# Designing a minibinder for an HTH luxR-type domain-containing protein

The target is an HTH luxR-type domain-containing protein from Enterobacterales.

Target sequence: MQAFFSYDFTPYREVFPELPDAQLKTFVLYGQFYKVENIALKLDISVTTVYEHLNRVKEKHNITSLFELRLMFSSRTECHLLRKIDALLNI

Starting binder: MSRKDIYFDIFELLKEYMERKYDDDEIKELLAEYQPVFDSIKKESEEPDANQDRIVKSLIAALMQLVDQLISIVEKLQQ

A model of the two together, with the target as the first chain:
Amino acid sequence: MQAFFSYDFTPYREVFPELPDAQLKTFVLYGQFYKVENIALKLDISVTTVYEHLNRVKEKHNITSLFELRLMFSSRTECHLLRKIDALLNI
Amino acid sequence: MSRKDIYFDIFELLKEYMERKYDDDEIKELLAEYQPVFDSIKKESEEPDANQDRIVKSLIAALMQLVDQLISIVEKLQQ
């Protein structure tokens, strides 16, 4: 049984509006703790291309480690969720 | 209480809040559509080798999708 992931990247476009589509998709799967080999298979790209996309995300955010990259993913997505819940509760 | 339990609790609280505040069939149908999603994640989280970080990320992803759709419905009700 697969954990939930619908491959709908639309909510993440709001979280990371600075990322082009190919980089966004790679980064979201990376942040979801998919292994690089599995990301490559799911997106139908090479492992080299996965690393190229992750490096561009790192460069754009002045991040040097993969740990920091996943930390940024977690903090932004959790913050975004909380802001959306707050917006919903105030309608 | 584990981190995953917080997000399961958020789903239950959202259901109670939305059903109480809005008497709307589209909201009820959406919440019913997401119930098996959260039940499936909960069942997976109980496996001995489940990756708890991945479970939490799955819960957050499901909640983000649910909340966006709830906002859309509520905004239509306000028009």

All structures and binding changes described here are computed predictions rather than laboratory measurements.

## The edges of the interface

Q: In trial 1, the binder's Arg3, in helix 1, forms a salt bridge with target Glu78. What does Arg3→Val do?

A: It is predicted to strengthen binding. Val3 has no lasting contact with the target, and binder Ile60 loses target Leu81, so the contacts do not explain the gain. This design becomes the template, the best so far, on which trials build until another improves on it.

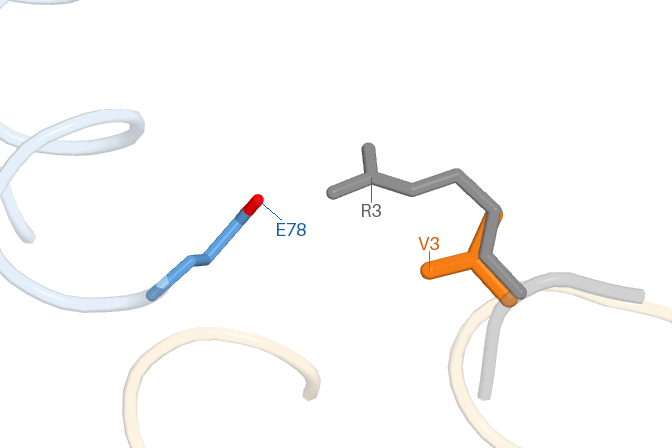
Arg3→Val beside target Glu78, with the old side chain gray, the new one orange and target residues blue. Each close-up shows one of several predicted models, with close polar atoms joined by dashes; the discussion ignores those that don't recur across predictions.

Q: Trial 2 makes Ser40→Ala in helix 2, where the serine grazes target Met1. Does it matter?

A: Predicted affinity holds steady, and the template stays. Ala40 only brushes target Ala3, suggesting a peripheral position.

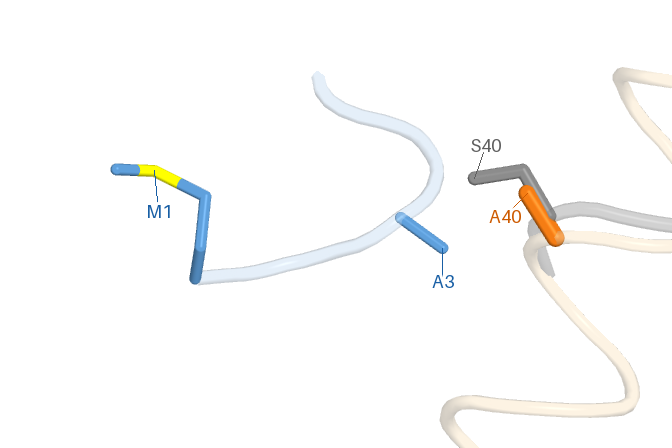
Ser40→Ala near target Met1 and Ala3.

## Helix 3 and its partners

Q: Trial 3 pairs Leu70→Gln with Val74→Asn. These helix 3 residues rest on target Leu88 and Ile91, respectively. What follows?

A: Predicted affinity falls sharply, and both substitutions are dropped. Gln70 still meets target Leu88, but Asn74 only skims that residue, while binder Met18 and Ile71 lose their respective contacts with target Leu88 and Ile91. Polar amides probably suit this greasy patch poorly, though neither substitution can be blamed alone.

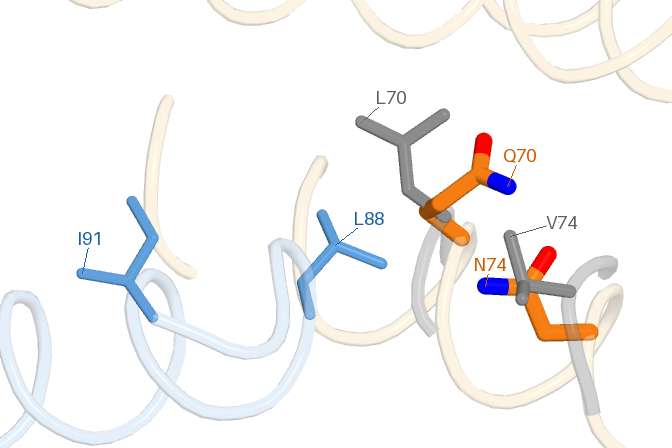
Leu70→Gln and Val74→Asn with target Leu88 and Ile91.

Q: Binder Gln65 lies against target Phe4 and Phe5 and hydrogen-bonds to Asp8. How does Gln65→Met fare in trial 4?

A: Predicted binding is about the same, so Gln65 stays. Methionine lies against target Phe5, Asp8 and Pro11, perhaps making up for the lost hydrogen bond with nonpolar contact.

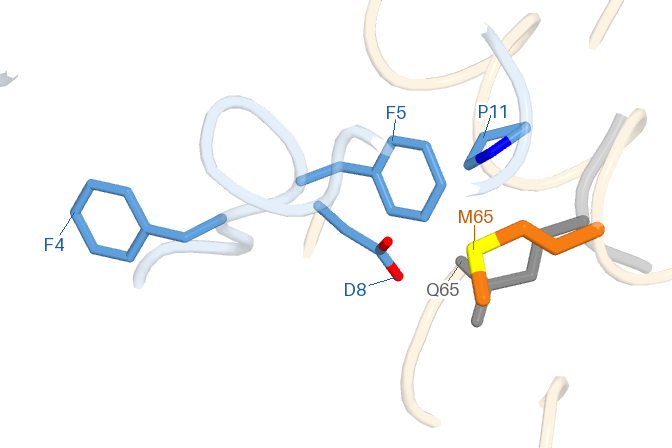
Gln65→Met among target Phe4, Phe5, Asp8 and Pro11.

Q: Trial 5 combines Val3→Arg with Lys57→Gln. Val3 has no regular partner, while Lys57 sits against target Gln32, Phe33, Phe73 and Ser74, hydrogen-bonding to the serine. What is the result?

A: The pair is predicted to stabilize the complex and is carried into the template. Arg3 regains its salt bridge, and binder Tyr7 now hydrogen-bonds to the same target Glu78. Gln57 keeps the aromatic contacts and the bond to target Ser74.

This design differs from the start only at position 57, so glutamine accounts for the predicted gain over the start. A neutral amide may be easier than a charge to bury beside phenylalanines.

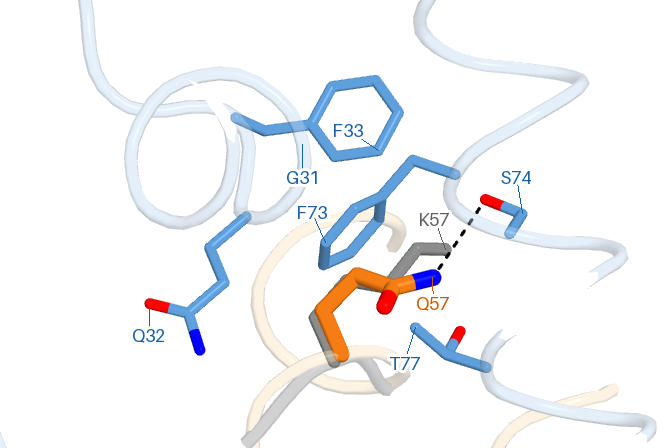
Lys57→Gln among target Gln32, Phe33, Phe73 and Ser74.

## The flanks of the binding face

Q: What comes of Leu14→Ala and Tyr34→Glu in trial 6? Binder Leu14, in helix 1, grazes target Leu88, and binder Tyr34, in helix 2, leans on target Phe4.

A: No clear change in affinity is predicted, and neither is kept. Both new residues lack stable target contacts, so the old contacts seem to contribute little.

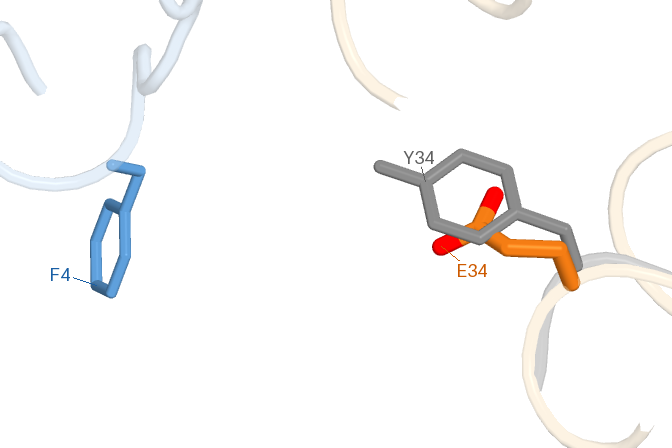
Tyr34→Glu near target Phe4.

Q: Trial 7 tests Ile10→Met and Arg54→Gln. Ile10 lightly touches target Ile85, and Arg54 skims target Gln32, Phe33 and Tyr34. How does binding respond?

A: The pair is expected neither to help nor to hurt, leaving the template as it is. Met10 brushes target Leu81, Leu82 and Ile85, and Gln54 skims the same residues as arginine. Such glancing contacts probably count for little.

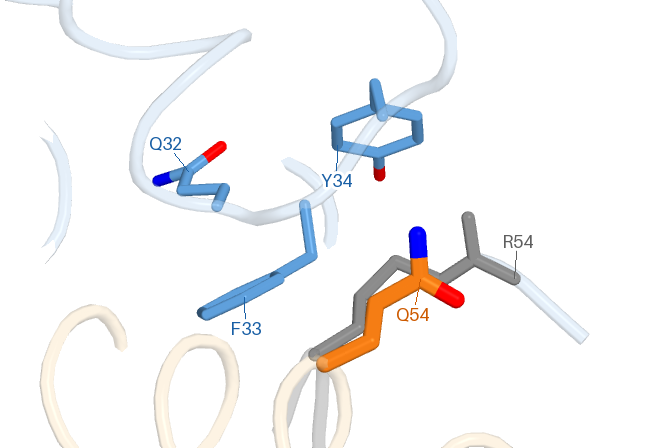
Arg54→Gln beside target Gln32, Phe33 and Tyr34.

Q: Binder Tyr34 and Val37 both rest on target Phe4. What happens with Tyr34→Met and Val37→Lys in trial 8?

A: Predicted affinity hardly moves, and the pair is set aside. Neither replacement holds a contact with the target, which suggests that helix 2's hold on target Phe4 is dispensable.

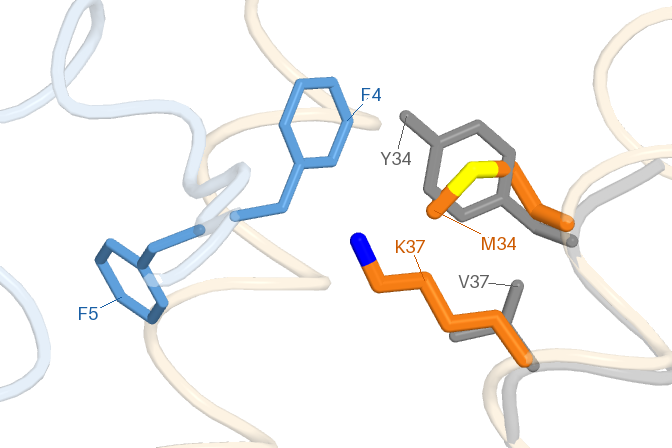
Tyr34→Met and Val37→Lys near target Phe4 and Phe5.

Q: Trial 9 joins Tyr34→Leu with Gln65→Tyr. Both old residues touch target Phe4, and Gln65 also hydrogen-bonds to target Asp8. What is the effect?

A: The complex is predicted to be about as stable, so the template stands. Tyr65 settles against target Phe5, which Leu34 just reaches. The bond to target Asp8 again appears optional.

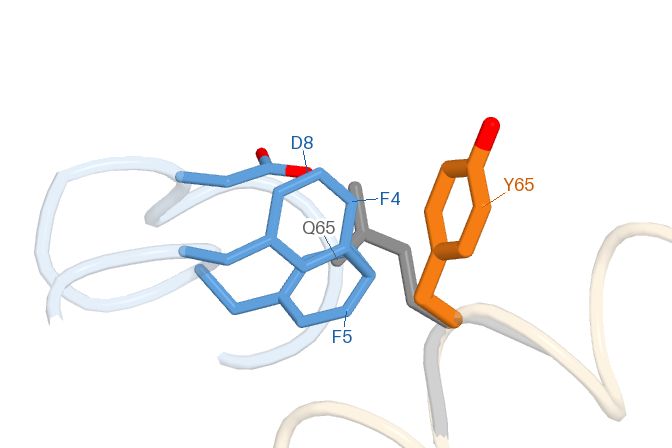
Gln65→Tyr with target Phe4, Phe5 and Asp8.

## Along the length of helix 3

Q: Trial 10 introduces Gln57→Leu and Val67→Tyr. Gln57 sits by target Gln32, Phe33 and Phe73 and bonds to Ser74, while Val67 nestles against target Lys84, Ile85 and Leu88. How does the design fare?

A: The pair is predicted to weaken binding greatly and is discarded. Leu57 keeps the aromatic contacts but cannot hydrogen-bond to target Ser74. Tyr67 loses target Ile85, and binder Leu70 and Ile71 both lose target Leu88. The bulky ring may pry the helices apart, but the trial cannot separate this from the missing hydrogen bond.

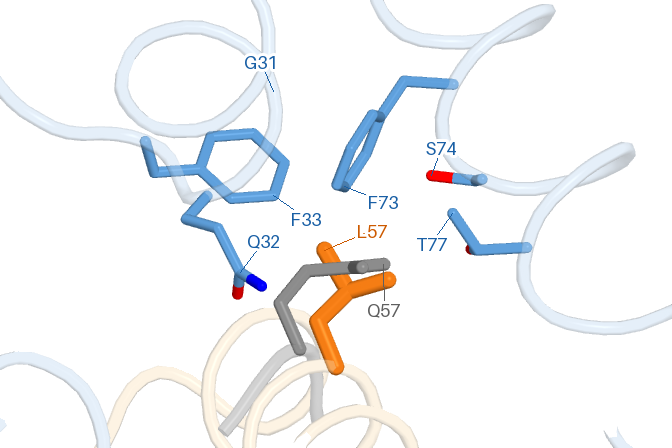
Gln57→Leu among target Gln32, Phe33, Phe73 and Ser74.

Q: Binder Leu63 lies against target Leu81. What does Leu63→Lys do in trial 11?

A: This single substitution is predicted to destabilize the complex severely, so Leu63 stays. Lysine still reaches target Leu81, but binder Ile60 loses its contact there. The likely cost is burying a charge in a hydrophobic core.

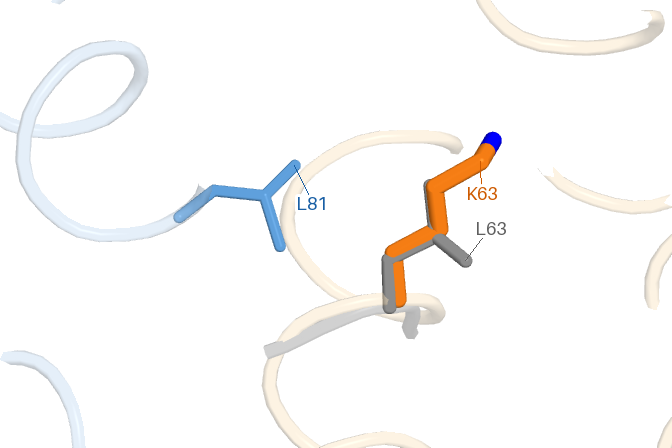
Leu63→Lys against target Leu81.

Q: Trial 12 makes Tyr34→Phe and Asp53→Leu, whose original side chains touch target Phe4 and Phe33, respectively. What changes?

A: Predicted binding stays level, and neither is adopted. Phe34 makes no persistent contact, while Leu53 rests on target Phe33 as aspartate does. Extra hydrophobicity here seems to add little.

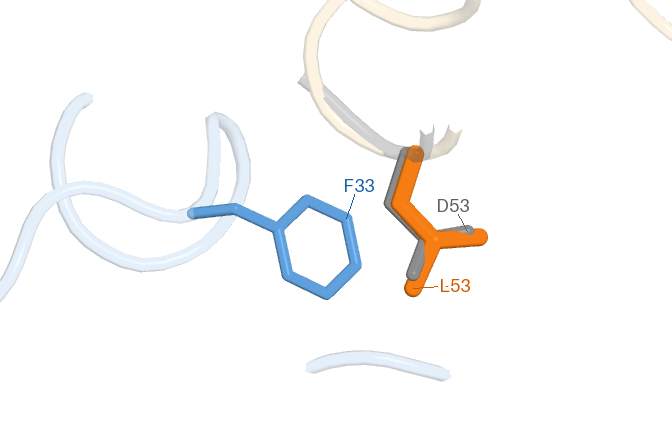
Asp53→Leu beside target Phe33.

Q: Trial 13 tries Ile41→Leu and Asp68→Asn. Ile41 has no steady partner, while Asp68 forms a salt bridge with target Lys84 but lies near the like-charged target Glu14. What is the net effect?

A: Little difference in affinity is predicted, and the template is retained. Leu41 also lacks a partner, and Asn68 hydrogen-bonds to target Lys84. Removing the charge gives up both an attraction and a repulsion, which may cancel.

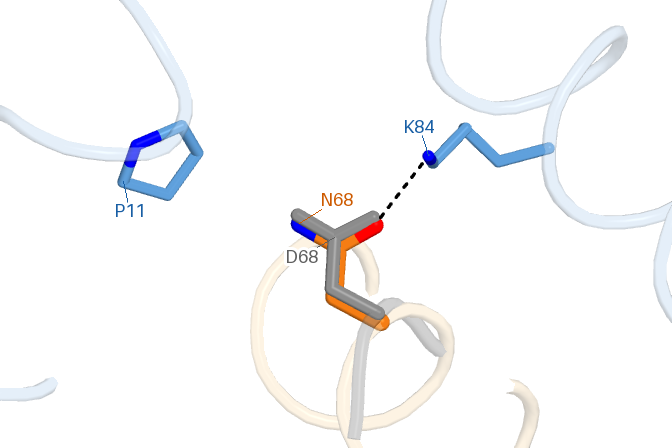
Asp68→Asn with target Pro11 and Lys84.

## The target's N-terminal stretch and C-terminal helix

Q: In trial 14, Tyr34→Phe and Val37→Ile alter the binder residues that lean on target Phe4. What results?

A: Predicted affinity is essentially unchanged, and neither carries forward. Phe34 touches target Phe4 this time, while Ile37 finds no stable partner, consistent with a loosely held region.

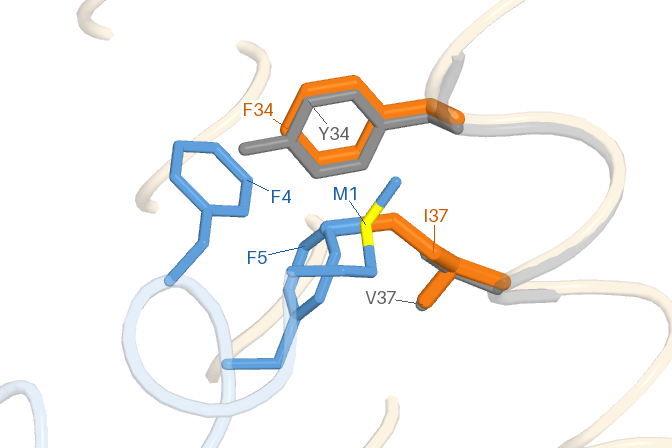
Tyr34→Phe and Val37→Ile near target Met1, Phe4 and Phe5.

Q: Trial 15 pairs Tyr7→Ala with Glu75→Gln. Tyr7 hydrogen-bonds to target Glu78 and lies against it and Leu81, while Glu75 grazes target Ile91. How does binding respond?

A: It is predicted to stay much the same, and the template remains. Ala7 loses the tyrosine's contacts, Gln75 still grazes target Ile91, and several helix 3 contacts lapse. The contacts do not explain why these losses cost so little.

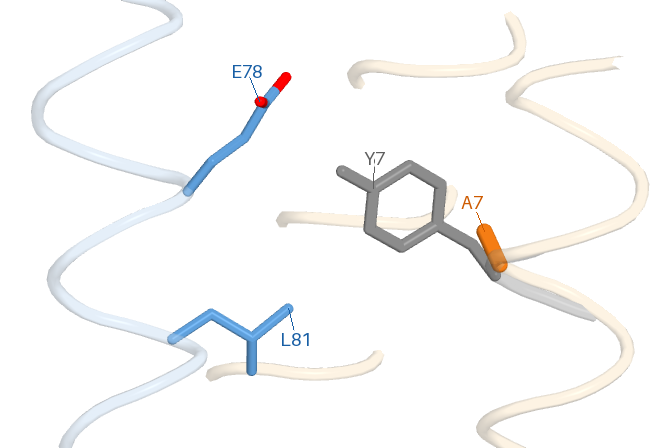
Tyr7→Ala near target Glu78 and Leu81.

Q: What about Gln65→Lys and Glu75→Arg in trial 16? Gln65 touches target Phe4 and bonds to Asp8, and Glu75 brushes target Ile91.

A: No appreciable change in binding is expected, so neither is kept. Lys65 forms a salt bridge with target Asp8 and meets Pro11, while Arg75 only brushes target Ile91. The new bridge may be too exposed to water to add much.

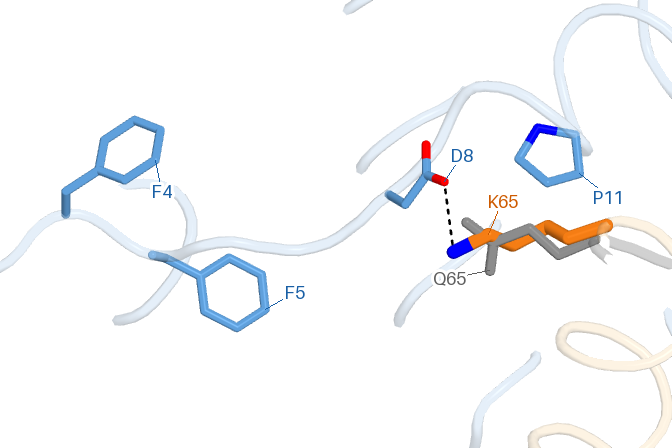
Gln65→Lys among target Phe4, Phe5, Asp8 and Pro11.

Q: Trial 17 combines Leu14→Met with Ala61→Leu. Leu14 skims target Leu88, and Ala61, in helix 3, touches target Phe5. What happens?

A: Predicted affinity rises, and both substitutions enter the template. Met14 settles on target Ile85, and Leu61 fits against target Pro11 and Tyr12. Each plausibly fills spare nonpolar space, though neither is tested alone.

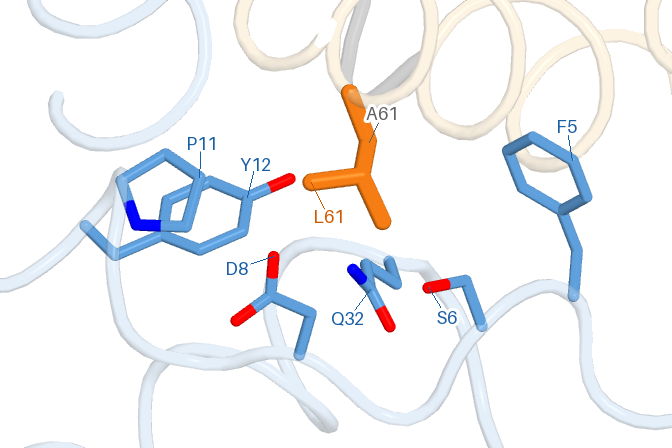
Ala61→Leu near target Phe5, Pro11 and Tyr12.

Q: Binder Glu44, in helix 2, has no lasting target contact. What does Glu44→Arg do in trial 18?

A: Predicted binding is about the same, and Glu44 stays. Arginine finds no partner either, which probably explains why reversing the charge matters so little.

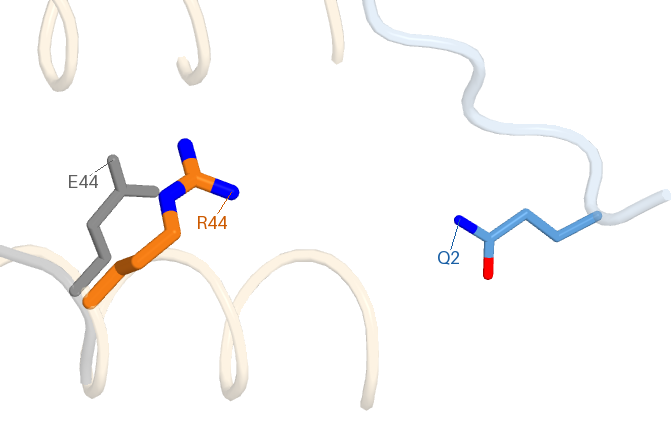
Glu44→Arg near target Gln2.

## What this target wants from a binder

The best design comes from trial 17 and differs from the start by Leu14→Met, Lys57→Gln and Ala61→Leu. It is predicted to bind far more strongly than the start, with a confidently modelled interface.

Final binder: MSRKDIYFDIFELMKEYMERKYDDDEIKELLAEYQPVFDSIKKESEEPDANQDRIVQSLILALMQLVDQLISIVEKLQQ

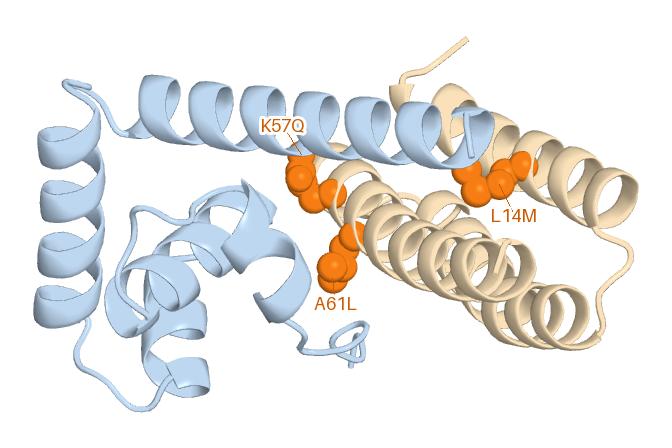
The final complex, with the target pale blue, the binder pale orange and side chains that differ from the start as orange spheres.

The predictions favor a hydrophobic helix 3 face, with binder Ile60, Leu63, Met64, Val67, Leu70, Ile71 and Val74 covering target Leu81, Ile85, Leu88 and Ile91. They also favor neutral, hydrogen-bonding glutamine at binder position 57, beside target Phe33, Phe73 and Ser74. Nonpolar Met14 and Leu61 are favored as a pair, reaching target Ile85 and target Pro11 and Tyr12, respectively.

The predictions argue against lysine at binder position 63, polar amides at 70 and 74 together, and Leu57 combined with bulky Tyr67. Helix 2 and binder positions 65, 68 and 75 tolerate the substitutions tried, and the salt bridges at the rim appear less important than a well-fitted nonpolar core.